Designing a nanobody against Psb28

The target is the photosystem II reaction center Psb28 protein from Synechococcus sp.

Target sequence: MSKAAIQFFRGVNEPVVPDIRLTRSRDGRTGQATFRFEQPAAIAPETMGDITGMWMVDEEGEMVTREVNGKFVNGTASALEAVYSWKSEQDFERFMRFAQRYADANGLGYSQSQDSDQTEGADNQQA

Starting nanobody, numbered sequentially rather than by an antibody scheme: EVQLVESGGGVVQPGGSLRLSCAASGFTFGLYSMYWYRQAAGIERELIAYIDQRGSTNYVDSVKGRFTISRDNSENTMYLQMNSLRAEDTGLYYCARDVSLPGVKVDDSDRIDHWGQGTLVTVSS

All structures and effects on binding described here are computed predictions, not laboratory measurements.

Round 1. L101N replaces a CDR3 leucine that rests against the target's helical Met96 and Gln100. Predicted affinity falls, and the starting sequence remains the working design. Asn101 touches target Met96 and Ala99, while binder Tyr32 loses its hydrogen bond to target Glu89. A polar amide probably suits this largely nonpolar patch less well than leucine.

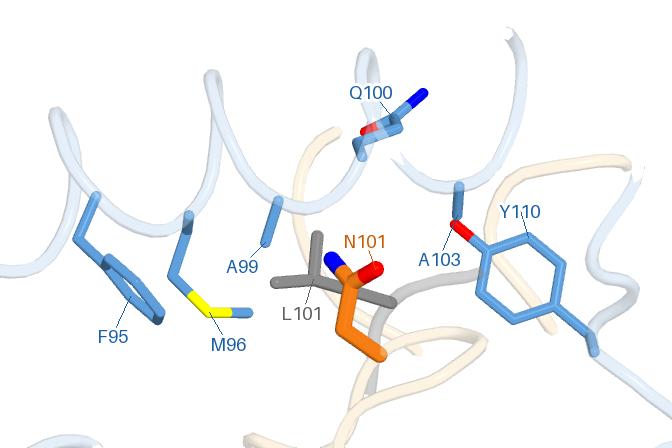
L101N near target Met96, Ala99 and Gln100, with the old side chain gray, the new one orange and target residues blue. The close-ups each come from a single predicted structure, whose polar contacts are dashed; the text counts only contacts that most of the models share.

Round 2. F27R/D110E changes CDR1 Phe27, which grazes target Glu89 and Glu93, and CDR3 Asp110, which lies against target Arg24. Predicted binding is essentially unchanged, so neither is kept. Arg27 finds no stable partner, while Glu110 adds a hydrogen bond to the Arg24 backbone. Contacts lost by binder Thr28 and Tyr32 may offset that gain.

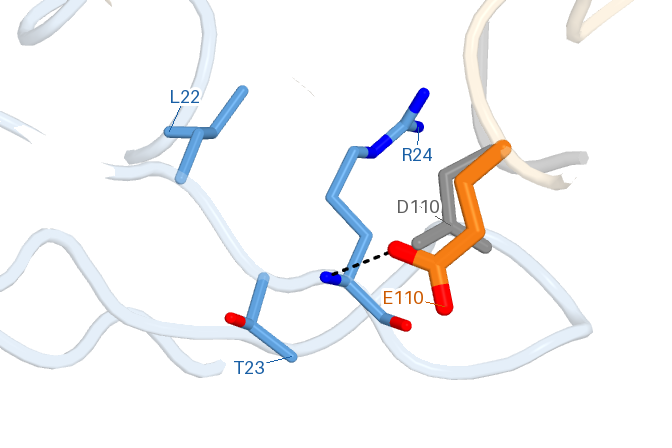
D110E beside target Leu22, Thr23 and Arg24.

Round 3. S100Y enlarges a CDR3 serine that has no lasting contact with the target. The variant comes out level in the prediction and is set aside. Tyr100 meets target Tyr110, but the pose shifts and binder Lys105 loses its salt bridge to target Asp19, plausibly an even trade.

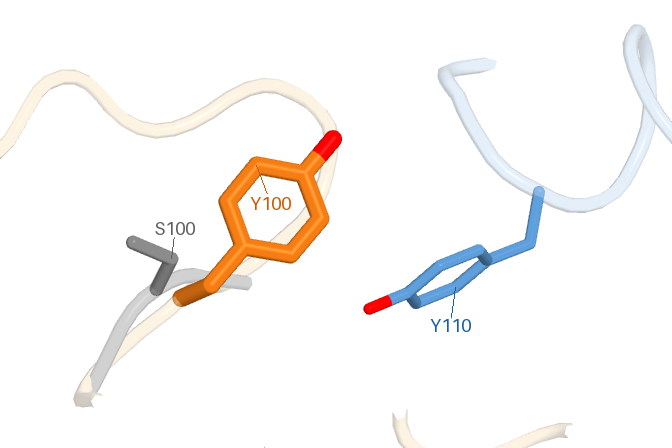
S100Y beside target Tyr110, with the old binder superposed on the new pose.

Round 4. R54K/G103W alters CDR2 Arg54, which has no steady partner, and CDR3 Gly103, whose backbone hydrogen-bonds to that of target Gly109. Predicted affinity holds about steady, and the working design stays. Lys54 forms a salt bridge with target Asp104. Trp103 keeps the backbone bond and settles among target Ile20, Ala99, Tyr102, Ala103 and Leu108. There seems to be room for a large ring, though losses elsewhere, including the bridge to target Asp19, may cancel the benefit.

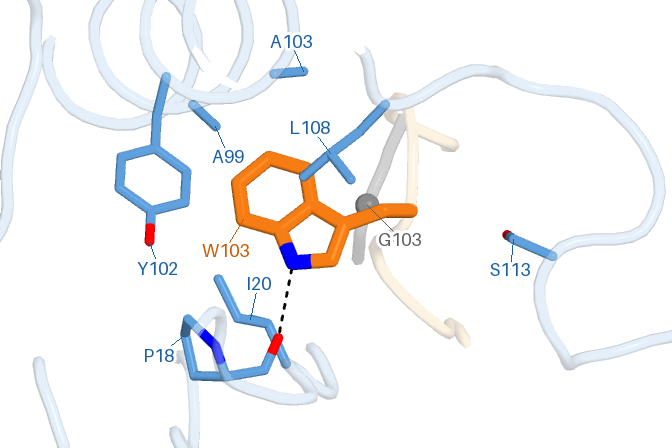
G103W among target Ile20, Ala99, Tyr102, Ala103 and Leu108.

Round 5. N58K/K105W replaces an unengaged CDR2 asparagine and CDR3 Lys105, which bridges to target Asp19, lies against the like-charged Arg21 and pairs its backbone with Ile20 and Leu22. The combination is computed to be neutral and is not retained. Lys58 touches target Ala122, while Trp105 keeps the backbone pairing and leans on target Arg21 and Ser111. Added packing and relief from charge repulsion may compensate for the missing salt bridge.

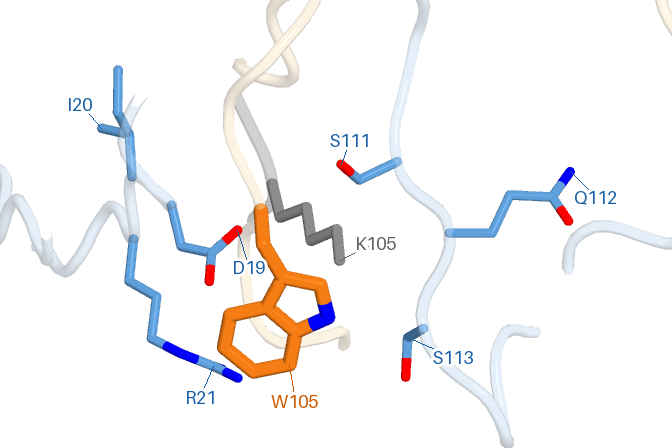
K105W near target Asp19, Ile20, Arg21 and Ser111.

Round 6. R97H/K105M changes that same lysine along with the binder's Arg97, which forms a salt bridge from the base of CDR3 to target Glu89. Predicted binding is reduced, and both changes are dropped. Met105 preserves the backbone pairing, but His97 disengages, and binder Tyr32 loses contacts along the target helix. Since round 5 tolerates losing the lysine, the arginine is the likelier cause, although it is not tested alone.

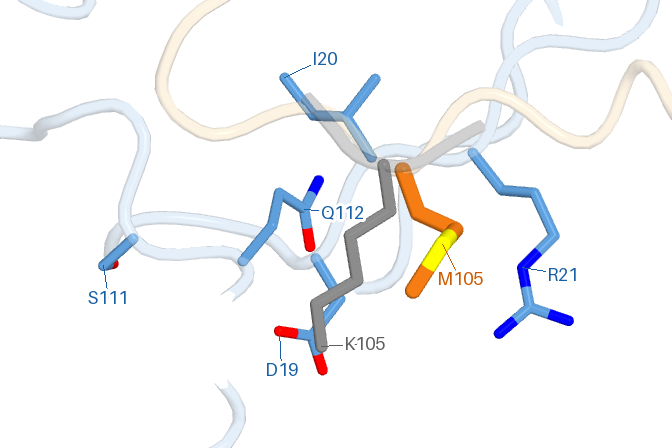
K105M near target Asp19, Ile20 and Arg21.

Round 7. D52N removes the charge from a CDR2 aspartate that makes no consistent target contact. Predicted affinity rises slightly, and this becomes the working design. Asn52 now lies against target Tyr110, and binder Gln53 gains contact with target Gln100. A neutral amide is probably easier to bury beside the aromatic ring than a carboxylate.

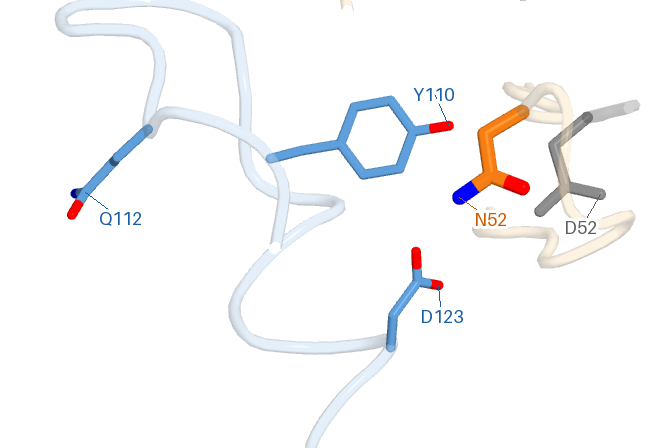
D52N near target Tyr110, Gln112 and Asp123.

Round 8. G103I/V106L changes two CDR3 residues, the glycine bonded to target Gly109 and a valine touching target Leu22. The pair comes out far behind in the prediction and is discarded. Leu106 still touches Leu22. Ile103 enters much the same pocket as the earlier tryptophan, but the backbone bond to Gly109 disappears. Beta-branching may distort this turn in a way that bulk alone does not, though Leu106 could also contribute.

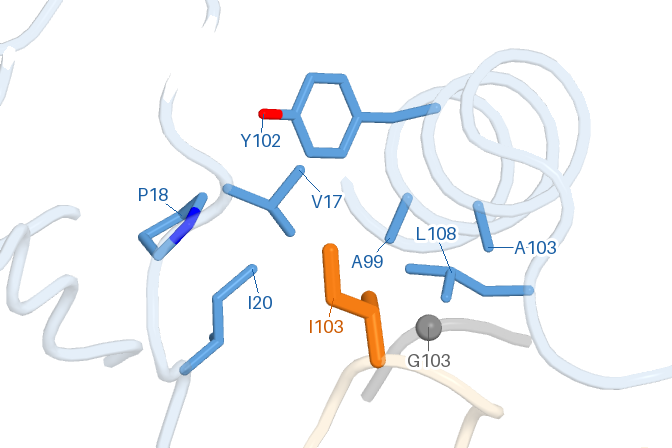
G103I among target Val17, Ile20, Tyr102, Ala103 and Leu108.

Round 9. F27R/K105Q revisits binder Phe27, now just brushing target Glu93, and binder Lys105, still bridged to target Asp19. Predicted affinity falls sharply, leaving the working design as it was. Gln105 retains the backbone pairing and hydrogen-bonds to target Arg21. Arg27 bridges to target Glu60 but approaches the target's Arg97 and Arg101, and neighboring CDR1 residues lose helix contacts. Repulsion and a displaced CDR1 may be responsible, but F27R is tolerated in round 2, so the damage seems to depend on context.

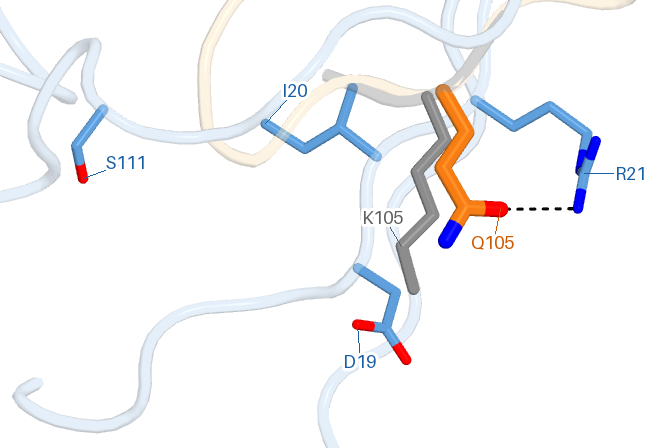
K105Q near target Asp19, Ile20, Arg21 and Ser111.

Round 10. L31I/Q53P changes CDR1 Leu31, which contacts target Glu93, Met96, Arg97 and Gln100, and CDR2 Gln53, which touches target Gln100 and hydrogen-bonds to Tyr110. Predicted binding is improved, and both join the working design. Ile31 sits against target Met96, Arg97 and Gln100, and Pro53 against Tyr110, while binder Arg97 switches its salt bridge from target Glu89 to Glu93. Isoleucine may fit the helix better and proline may stiffen CDR2, but their contributions cannot be separated.

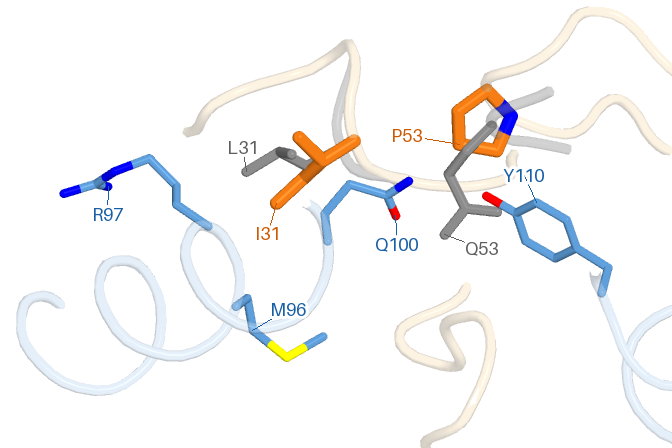
L31I/Q53P near target Met96, Arg97, Gln100 and Tyr110, with the old binder superposed on the new pose.

Round 11. S33P/R54G replaces CDR1 Ser33, which skims target Tyr110, and CDR2 Arg54, which now bridges to target Asp104, hydrogen-bonds to the Leu108 backbone and rests on Tyr110. Predicted binding is about the same, and neither is adopted. Gly54 gives up those contacts, while Pro33 settles onto Tyr110. That packing and new contacts elsewhere may make up for the arginine.

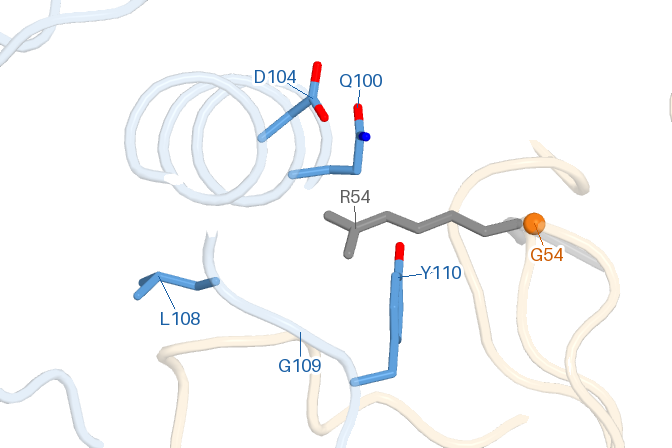
R54G near target Asp104, Leu108 and Tyr110.

Round 12. G55V/D113Q changes a CDR2 glycine with no regular target contact and a CDR3 aspartate salt-bridged to target Arg24. This is computed to be unfavorable and is not carried forward. Val55 remains unengaged, and Gln113 hydrogen-bonds to Arg24 and the target's Ser25 backbone. These neutral bonds may be a poor substitute for the charge pair, or valine may strain the CDR2 turn.

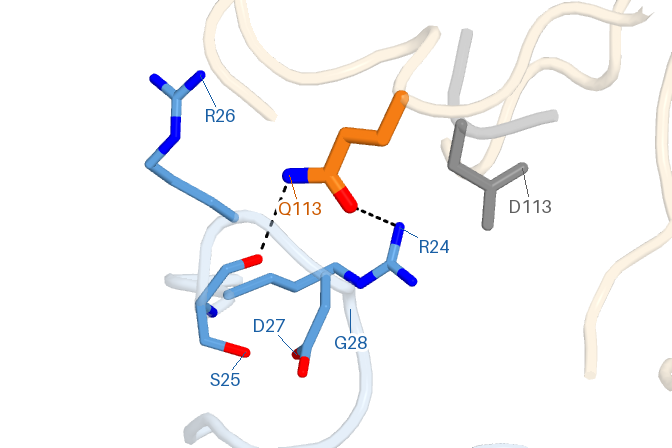
D113Q beside target Arg24, Ser25 and Arg26.

Round 13. L101P/V106I alters CDR3 Leu101, now touching target Met96, Ala99, Gln100 and Gln114, and CDR3 Val106, which rests on target Leu22. The pair comes out slightly ahead in the prediction and enters the working design. Pro101 spans Leu22 and Met96, Ile106 stays on Leu22, and binder Thr28 regains its hydrogen bond to target Glu93. Unlike the earlier asparagine, proline keeps this spot nonpolar and may brace the loop, though either change could supply the gain.

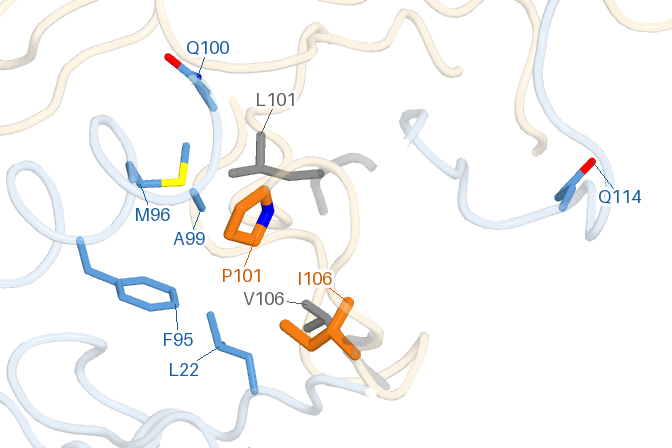
L101P/V106I near target Leu22, Met96, Ala99 and Gln100.

Round 14. T28Q/R54F replaces that CDR1 threonine, bonded to target Glu93, and the CDR2 arginine that engages target Asp104, Leu108 and Tyr110. Predicted binding is greatly reduced, so the working design stands. Gln28 only grazes target Glu93 and Arg97. Phe54 touches Asp104 and Tyr110 without the polar bonds, and binder Ile31 loses much of its helix packing. Because round 11 tolerates losing Arg54, a loosened CDR1 or a phenyl ring beside the acid is a likelier explanation than the missing bridge alone.

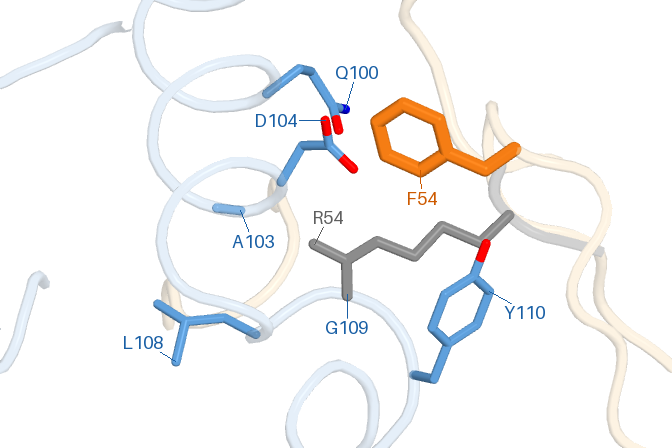
R54F near target Asp104, Leu108 and Tyr110.

The best design overall is that of round 13, carrying L31I/D52N/Q53P/L101P/V106I. It comes out far ahead of the start in the prediction, with a confidently modelled interface.

Final sequence: EVQLVESGGGVVQPGGSLRLSCAASGFTFGIYSMYWYRQAAGIERELIAYINPRGSTNYVDSVKGRFTISRDNSENTMYLQMNSLRAEDTGLYYCARDVSPPGVKIDDSDRIDHWGQGTLVTVSS

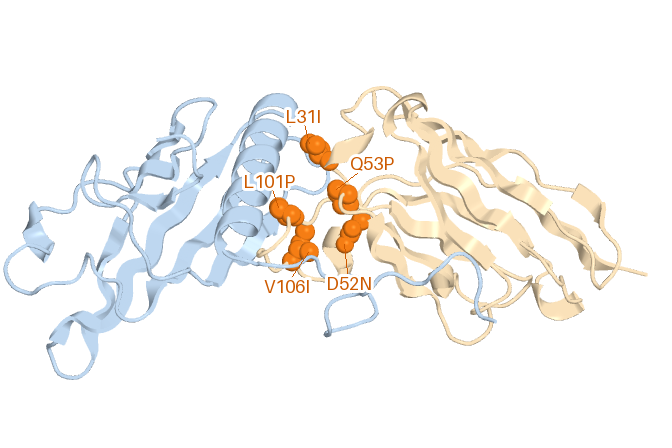
The whole final complex, with the target pale blue, the binder pale orange and side chains that differ from the start as orange spheres.

The predictions favor a binder whose CDR3 pairs backbone to backbone with the target, Gly103 with Gly109 and Lys105 with Ile20 and Leu22. Around those bonds they favor compact nonpolar side chains, with binder Val99, Pro101, Pro102, Val104 and Ile106 covering the target's strand and adjacent helix. In CDR1, Ile31 and Tyr32 supply nonpolar and aromatic packing around target Met96, and the small hydroxyl side chain of Thr28 reaches target Glu93. In CDR2, uncharged Asn52 and Pro53 suit target Tyr110.

The predictions also favor keeping binder Arg97 opposite the target's helical glutamates and binder Asp113 near target Arg24, although the latter bridge is not among the final contacts. The charges at binder positions 54 and 105 appear more negotiable. A polar amide at binder position 101 is disfavored. On the less certain evidence of paired changes, so are a side chain at 103 that costs the backbone bond and substitutions that pull CDR1 off the helix.